The target is 8-oxo-dGTP diphosphatase from Francisellaceae.

Target sequence: MKKINAAIGIILDDKSSKVYITLRQKHQTYSNYWEFPGGKVEKDETFVECIKRELYEEVGILAKSINNFFKKKYVNRDGVEVSLEFFIIDKFENKPYPKENQQLELVEISELKKYKFLPASLEIIDRLQVVYS

Starting nanobody, numbered sequentially along the chain: QVQLAESGGGLVQAGGSLRLSCAASGRTFSNYGMGWFRQAPGKERDFVAGINWSGDRIYYADSVKGRFTITRDNYKNTLYLQMDSLKPEDTAVYYCKGLWAKEGSPGLFDVWGQGTLVTVSS

Predicted structure:
């Protein structure tokens, strides 16, 4: 049946206490919800290749240290199987900036629950707060 | 400067057990959240288990939950991973890493050790 694979980047600061988050724009579904940068895996692309491409496209970084932290699979309301892989990015080149005109914030991992996140992000936030705060 | 040294890997048959150790030198790692990662040849490095600085909060990857136990001995500056009911898919080089430092801690949080090889034969 129809499947979507997506890679999500957890971009840490130098001390691994803060993470970059982006605000979904008005033209997107779930506009004005916070999310982590990422996107759909393309044809003939691995999850790692996807996250490298998406992070460059969205926030202008060249990811250098990429570690799979959490994998999740579920069926969305349209009956599509969604596979998500969340990667810790704790070394990269360039300074993150909002290449797609999105709002970009660097926030304390311990304070993530103060932000209205996409439902799919809530589980990863809980897991980050266990070991990164 | 913190240095991490993993040990305890080896060859074991499926269903067997191993205990990995990660010794820290250069400072006490009671100031740090710690984790285990693993990397099989040709694959990405995957999270295995994490433990906060005091040891009272723990997270396991779904693939190892119920089979692996992470512990720490802050007096000995040592992190442990007890691996039971081992499967061939657990074959990898295992690394420990500092994940987070509590406020006021000195130093570097992105240190990797050389790793310790675990091979699980079927």
């Amino acid at each position: 049946m129809k499947k979507i694979n997506a890679a999500i980047g957890i971009i840490l600061d130098d001390k691994s206490s803060k993470v970059y988050i982006t605000l979904r724009q008005k033209h997107q579904t779930y506009s004005n919800y916070w999310e982590f940068p990422g996107g759909k895996v393309e044809k003939d692309e691995t999850f790692v290749e996807c996250i490298k491409r998406e992070l460059y496209e969205e926030v202008g970084i060249l990811a250098k240290s990429i570690n799979n932290f959490f994998k999740k699979k579920y069926v969305n309301r349209d009956g599509v199987e969604v596979s998500l892989e969340f990667f810790i990015i704790d070394k990269f080149e360039n300074k993150p900036y909002p290449k797609e005109n999105q709002q970009l914030e660097l926030v304390e991992i311990s304070e993530l629950k103060k932000y209205k996140f996409l439902p799919a992000s809530l589980e990863i936030i809980d897991r980050l707060q266990v070991v990164y705060s | 400067q913190v240095q991490l040294a993993e040990s305890g890997g080896g060859l074991v048959q499926a269903g067997g057990s191993l205990r990995l150790s990660c010794a820290a030198s250069g400072r006490t790692f009671s100031n740090y959240g710690m984790g285990w990662f693993r990397q099989a040849p040709g694959k990405e490095r995957d999270f295995v288990a994490g433990i906060n600085w005091s040891g009272d909060r723990i997270y396991y990857a779904d693939s190892v939950k119920g089979r692996f136990t992470i512990t720490r001995d802050n007096y000995k500056n040592t992190l442990y991973l007890q691996m039971d009911s081992l499967k061939p898919e657990d074959t990898a080089v295992y690394y420990c890493k500092g994940l987070w430092a509590k406020e006021g801690s000195p130093g570097l949080f992105d240190v990797w050790g050389q790793g310790t090889l675990v091979t699980v034969s079927s």

All structures and effects on binding are computed predictions, not measurements.

## Step 1: W100L

The W100L variant is predicted to bind far worse than the starting nanobody. In the binder's CDR3, Trp100 rests against target Ser17, Tyr132 and Ser133 and hydrogen-bonds to the Tyr132 backbone. With leucine, no reliable complex emerges. The starting arrangement may depend on the broad indole ring and its hydrogen-bond donor, both of which leucine lacks.

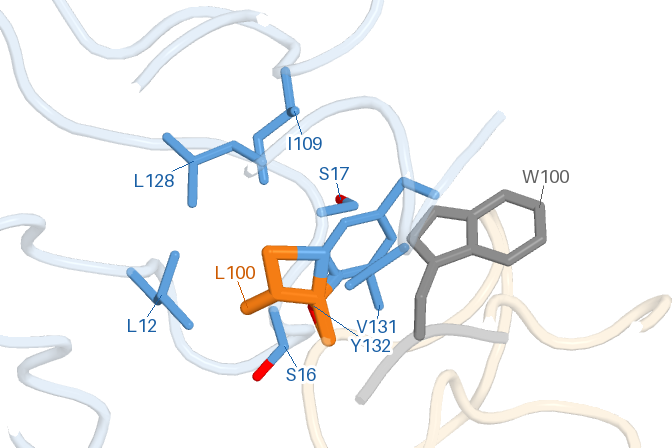
W100L near target Ser17, Val131 and Tyr132, with the old side chain gray, the new one orange and target residues blue. The close-ups each come from a single predicted structure, whose polar contacts are dashed; a bond that most other predictions lack is treated as absent in the text.

## Step 2: L99Y

With L99Y, the binder is expected to grip the target far more weakly. Leu99 in CDR3 makes hydrophobic contact with target Val131 and Tyr132, whereas the tyrosine variant cannot be placed with confidence. A long, rigid ring may not fit here. The starting nanobody remains the parent sequence.

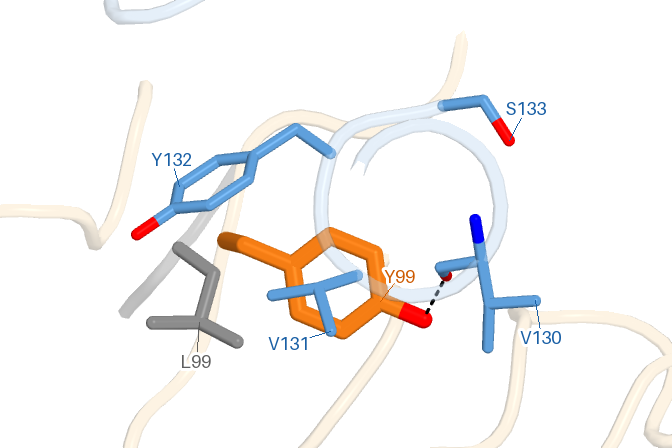
L99Y beside target Val130, Val131, Tyr132 and Ser133.

## Step 3: F109Q

The F109Q variant's predicted affinity falls sharply. Neither residue at this CDR3 position touches the target consistently, yet the binder shifts. Its Glu44 loses a hydrogen bond to target Asn68 and moves away from the like-charged Glu85, while binder Tyr59 leaves target Phe69. Phe109 may therefore act indirectly, by supporting the shape of the loop.

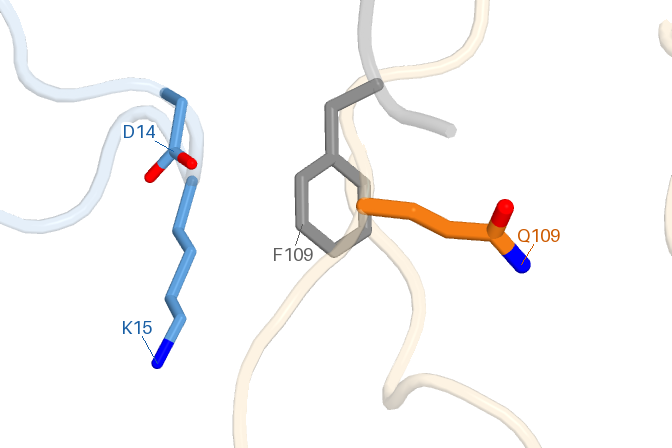
F109Q with target Asp14 and Lys15.

## Step 4: G33R, L99W and W100I

Set against the parent sequence, the variant with G33R, L99W and W100I comes out far behind in computed affinity. Gly33 in CDR1 only grazes target Val131, while binder Leu99 and Trp100 cover the target's C-terminal residues. The variant has no dependable binding geometry. Loss of Trp100 and a large ring at 99 echo the first two steps, although no single mutation can be blamed.

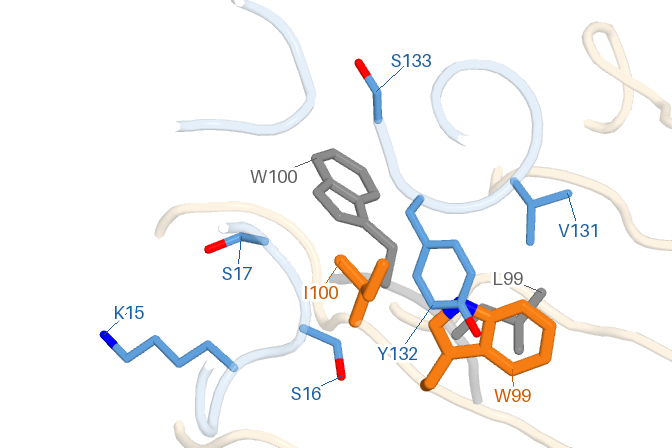
W100I and L99W near target Ser17, Val131, Tyr132 and Ser133.

## Step 5: G33L, Y59L and L99I

Together, G33L, Y59L and L99I greatly hinder predicted binding. In the parent sequence, Tyr59 of CDR2 lies against target Phe69, Arg127 and Val130 and hydrogen-bonds to Arg127. The variant's placement is uncertain, so its contacts are unknown. Removing that ring may be costly, as may reshaping the two binder positions beside target Val131.

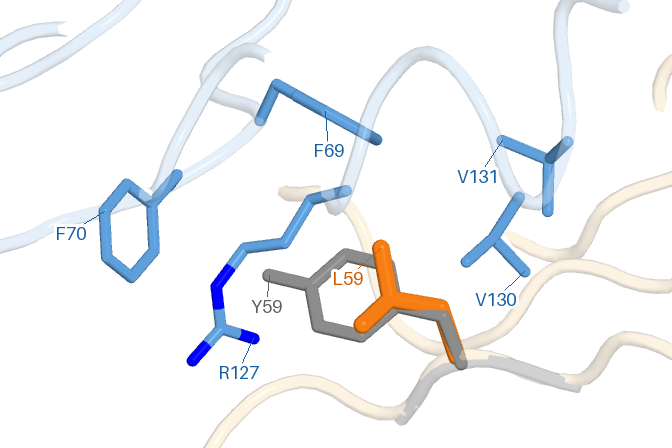
Y59L, with the variant overlaid on the earlier pose, near target Phe69, Arg127 and Val130.

## Step 6: W53L, L99S and P106S

The combination of W53L, L99S and P106S helps predicted binding and becomes the parent sequence. Binder positions 53 and 106 make no lasting target contact before or after, and Ser99 only brushes target Val131 and Tyr132, where leucine was packed.

The binder settles into a different position. Its Tyr32 meets target Ser133, Gly33 forms a backbone-to-backbone hydrogen bond with that residue, and Phe47 reaches target Val131. Binder Phe37 leaves target Asn67, and Glu44 loses both its bond to target Asn68 and its proximity to Glu85. A smaller residue at 99 may allow this rearrangement, but the three mutations are not separated here.

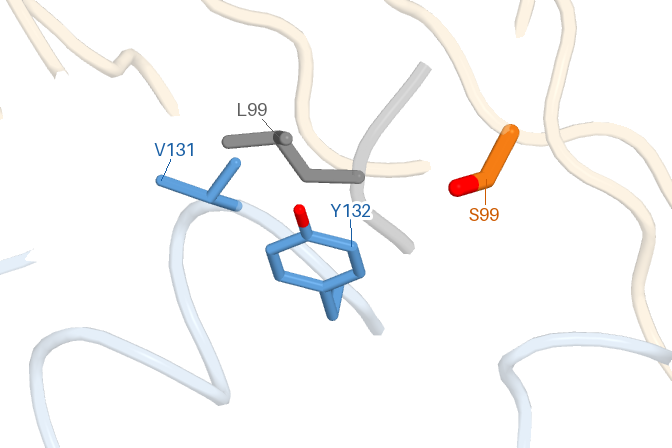
L99S near target Val131 and Tyr132, with the old binder overlaid on the new pose.

## Step 7: Y59H

The Y59H variant is predicted to bind far worse than the new parent sequence. Binder Tyr59 now lies across Asp126, Arg127 and Val130 on the target's C-terminal helix, whereas histidine holds no stable contact. The smaller, more polar ring probably covers this surface poorly.

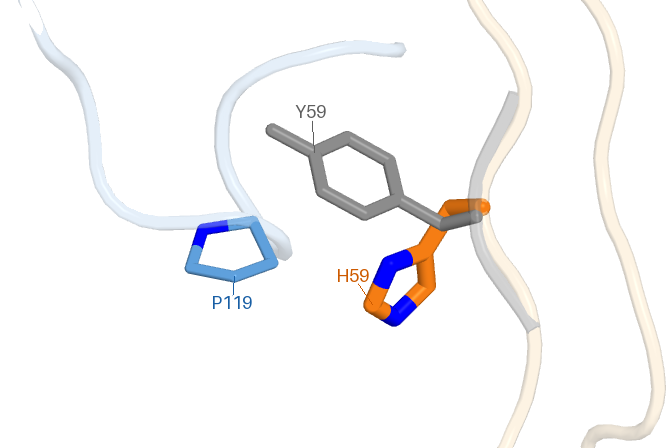
Y59H and target Pro119, with the old binder overlaid on the new pose.

## Step 8: S105Q and D110H

With S105Q and D110H, the binder is expected to grip the target better, and both mutations are carried forward. Position 105 in CDR3 has no persistent contact either way. Binder Asp110 touches and hydrogen-bonds to target Ser16; His110 bonds to that residue's backbone and also reaches Tyr132. A close approach between the positive charges of binder Lys65 and target Arg127 disappears. The histidine ring may help by bridging the target's loop and helix, though Gln105 could also contribute.

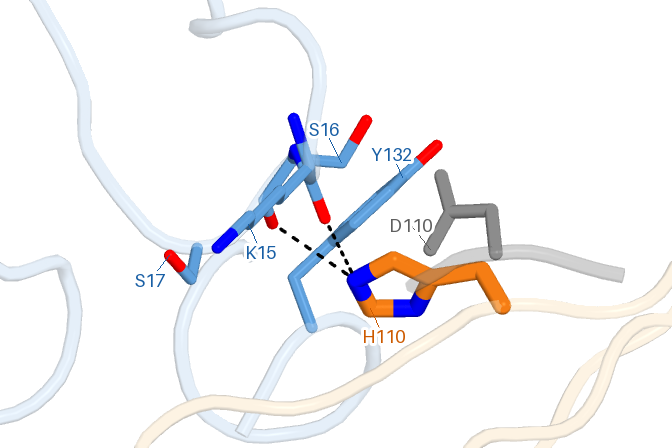
D110H beside target Lys15, Ser16, Ser17 and Tyr132.

## Step 9: G33Q, Y59H and K97E

Predicted affinity drops steeply with G33Q, Y59H and K97E. In the parent sequence, binder Gly33 bonds to target Ser133, Tyr59 now bonds to Asp126, and Lys97 bonds to the Val131 backbone while lying against Tyr132. The variant yields no trustworthy complex. Y59H is already damaging alone, and glutamate cannot replace lysine as a hydrogen-bond donor, which may add to the loss.

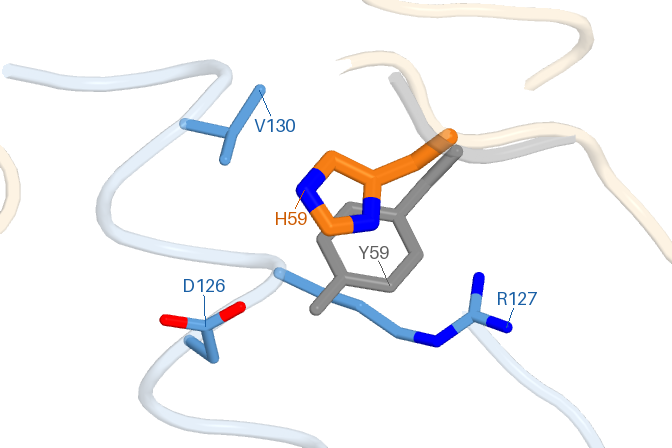
Y59H, with the variant overlaid on the earlier pose, near target Asp126, Arg127 and Val130.

## Step 10: Y59F

The computed affinity of Y59F comes out about even with the parent sequence, which keeps tyrosine. Phenylalanine gives up the hydrogen bond to target Asp126 but still covers Asp126, Arg127 and Val130. Taken with Y59H, this suggests that the six-membered aromatic ring matters and the hydroxyl is dispensable.

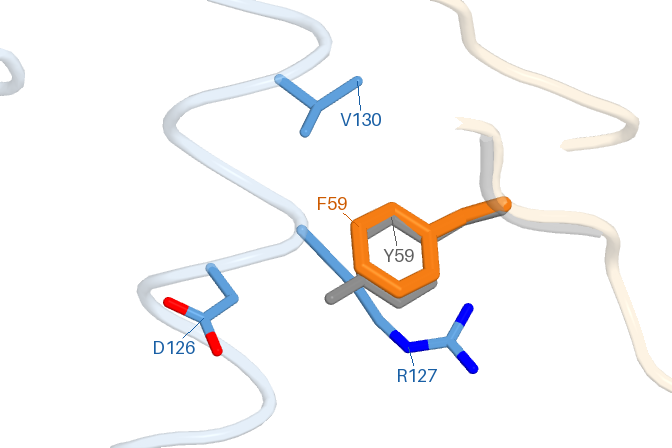
Y59F beside target Asp126, Arg127 and Val130.

## Step 11: I51L, Y59G and S99I

For this binder, I51L, Y59G and S99I severely hinder modelled binding. Its Ile51 and Ser99 make only glancing contact with target Val130 and Val131, respectively, and the variant finds no convincing position on the target. Glycine removes the whole side chain at 59, a plausible cause, although the other mutations may share responsibility.

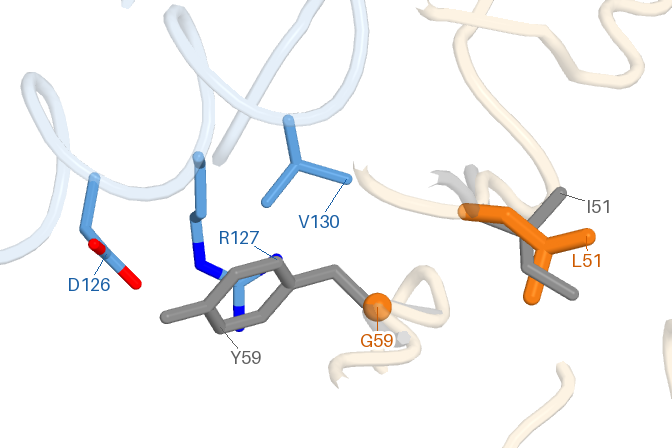
Y59G and I51L, with the variant overlaid on the earlier pose, near target Asp126, Arg127 and Val130.

## Step 12: Y59Q and H110T

The pairing of Y59Q and H110T badly hurts predicted binding. Binder Gln59 still touches target Arg127 and Val130 and hydrogen-bonds to Arg127, but loses Asp126. Thr110 merely skims target Lys15 and Ser16, without histidine's backbone bond or its contact with Tyr132. One new hydrogen bond apparently does not offset the reduced contact at the two sites.

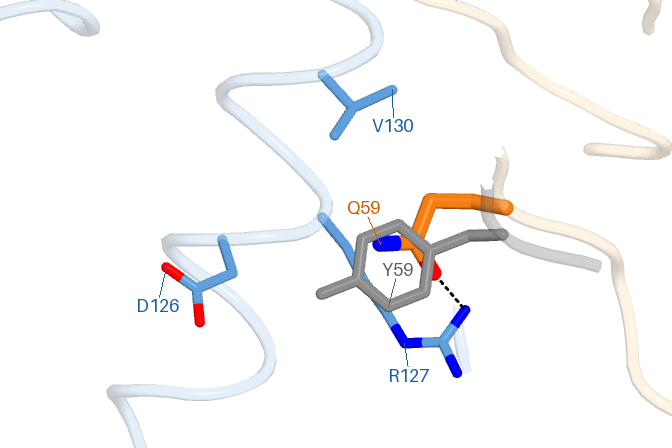
Y59Q beside target Asp126, Arg127 and Val130.

## Step 13: G33P and K97P

The variant with G33P and K97P is predicted to bind worse. Binder Gly33 and Lys97 bond to the backbones of target Ser133 and Val131, and neither proline maintains a contact, consistent with proline having no hydrogen-bond donor. Binder Tyr32 also leaves Ser133, and Tyr59 loses its bond to Asp126. New contacts from framework Arg45 to target Asn67 and from Trp112 to target Asp90 may soften the loss.

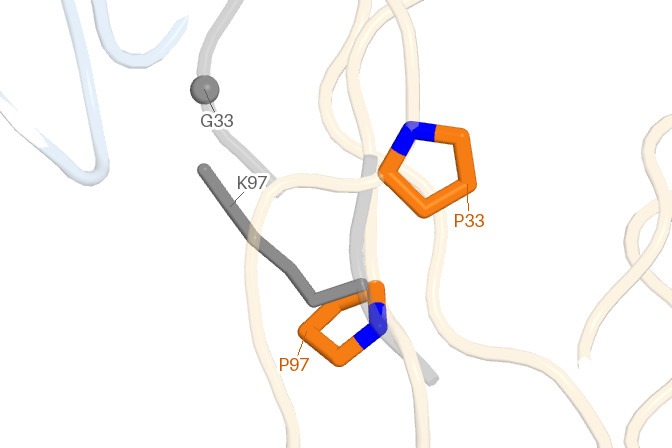
G33P and K97P, with the old binder overlaid on the new pose and no target residue close enough to draw.

## Step 14: Y32N, M34V and R57I

With Y32N, M34V and R57I, the binder's modelled grip is far weaker. Asn32 keeps the contact with target Ser133, and position 34 stays marginal. In CDR2, Ile57 still touches target Val130 but lacks arginine's salt bridge to Asp126. The bonds from binder Gly33 to Ser133 and from Tyr59 to Asp126 also vanish. These losses probably outweigh any relief from removing a positive charge near target Lys113, though R57I is not tested alone.

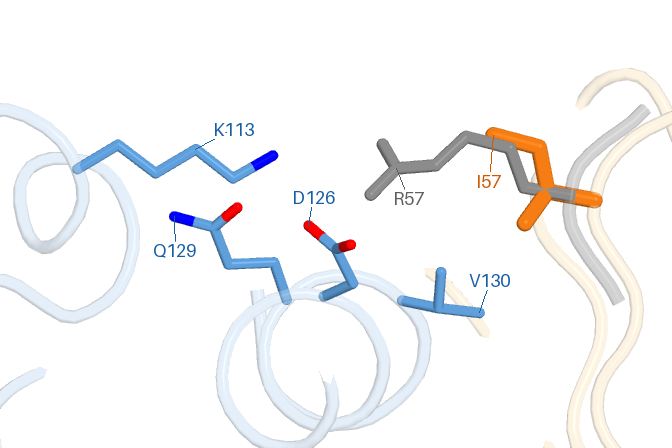
R57I among target Lys113, Asp126, Gln129 and Val130.

## Step 15: S99L and H110D

Predicted affinity is roughly maintained with S99L and H110D, which restore two starting residues, and the parent sequence is unchanged. Binder Leu99 gains contact with target Tyr132 and Ser133. Asp110 bonds to target Ser16, but loses Tyr132 and sits near the like-charged Asp90. A gain and a loss may cancel, or both may be minor. Either way, the result cautions against crediting the earlier gains to Ser99 or His110 alone.

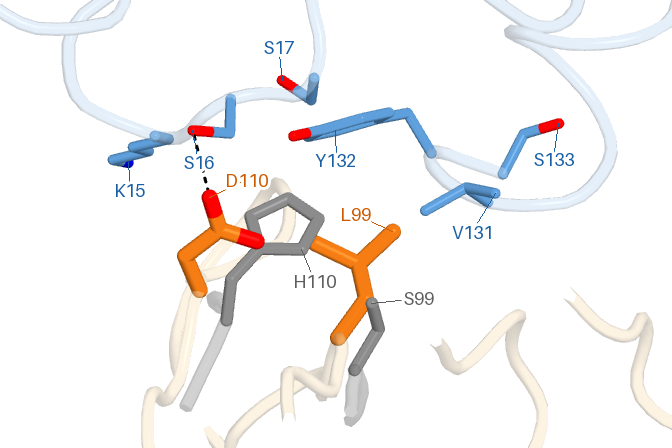
H110D and S99L near target Ser16, Val131, Tyr132 and Ser133.

## Step 16: W100F

In computed affinity, W100F comes out ahead of the parent sequence and is carried forward. Unlike in the starting complex, binder Trp100 has no sustained target contact, and neither does phenylalanine. Elsewhere, binder Ser99 gains a hydrogen bond to the target's Val131 backbone, Phe47 leaves Val131, and Lys102 moves away from target Lys15. The benefit seems indirect, perhaps through an adjustment of CDR3.

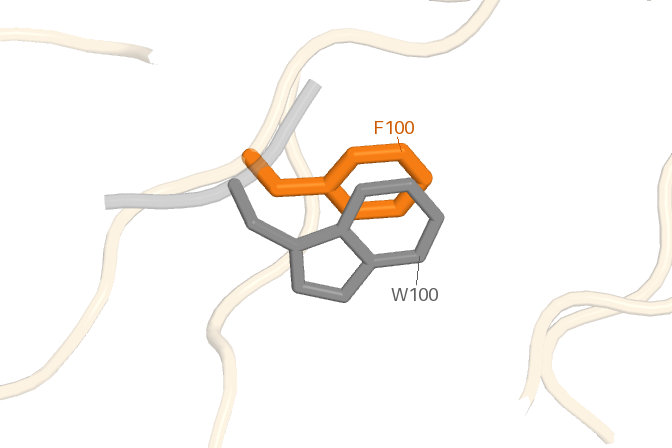
W100F, with no target residue near enough to be shown.

## Step 17: I51H and L108I

Combined, I51H and L108I strongly hinder predicted binding. Binder Ile51 lightly touches target Val130, Leu108 rests on target Ser133, and the variant cannot be positioned reliably. A polar ring at the usually inward-facing position 51 may disturb CDR2, or isoleucine's branching may distort CDR3. The contacts do not settle the cause.

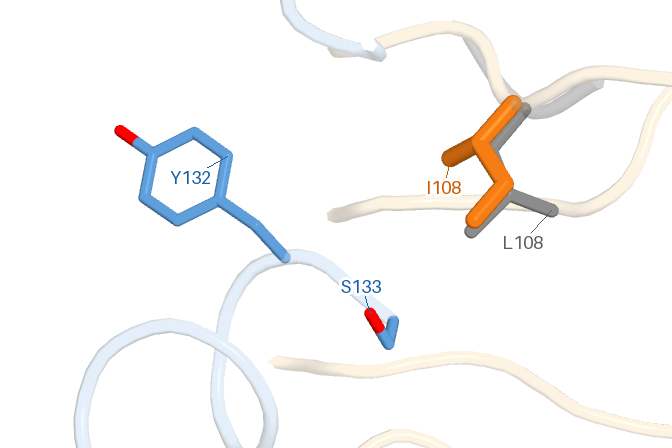
L108I, with the variant overlaid on the earlier pose, near target Tyr132 and Ser133.

## Final design and the target's preferences

The best design comes from step 16 and carries W53L, L99S, W100F, S105Q, P106S and D110H. It is predicted to bind far better than the starting nanobody, through a confidently modelled interface.

Final sequence: QVQLAESGGGLVQAGGSLRLSCAASGRTFSNYGMGWFRQAPGKERDFVAGINLSGDRIYYADSVKGRFTITRDNYKNTLYLQMDSLKPEDTAVYYCKGSFAKEGQSGLFHVWGQGTLVTVSS

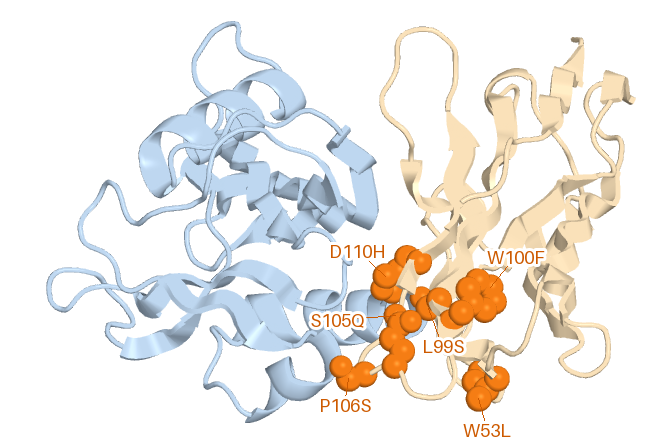
The final complex, with the target pale blue, the binder pale orange and side chains that differ from the start as orange spheres.

The predictions favor a binder that covers the target's C-terminal helix and hydrogen-bonds to the exposed backbone at its end. On the helix, they favor tyrosine or phenylalanine at binder position 59, over target Asp126, Arg127 and Val130, and arginine at 57 to pair with Asp126. At the chain's end, binder Gly33 bonds to Ser133, flanked by Tyr32 and Leu108, while Lys97 and Ser99 bond to Val131. Binder His110 links target Ser16 and Tyr132, although leucine at 99 with aspartate at 110 serves about as well. The support for positions 33, 57, 97 and 110 comes only from combined mutations.

Framework Arg45 and Phe47, never mutated, make backbone bonds to target Asn68 in both the starting and final complexes, and Phe37 and Phe47 finish against target Phe69.

The predictions disfavor small, aliphatic or more polar replacements at binder position 59, proline in place of the donors at 33 and 97, and, at least in the starting arrangement, large rings at 99 or aliphatic residues at 100. CDR3 residues without direct contacts also matter, with phenylalanine the best of the residues tried at both 100 and 109.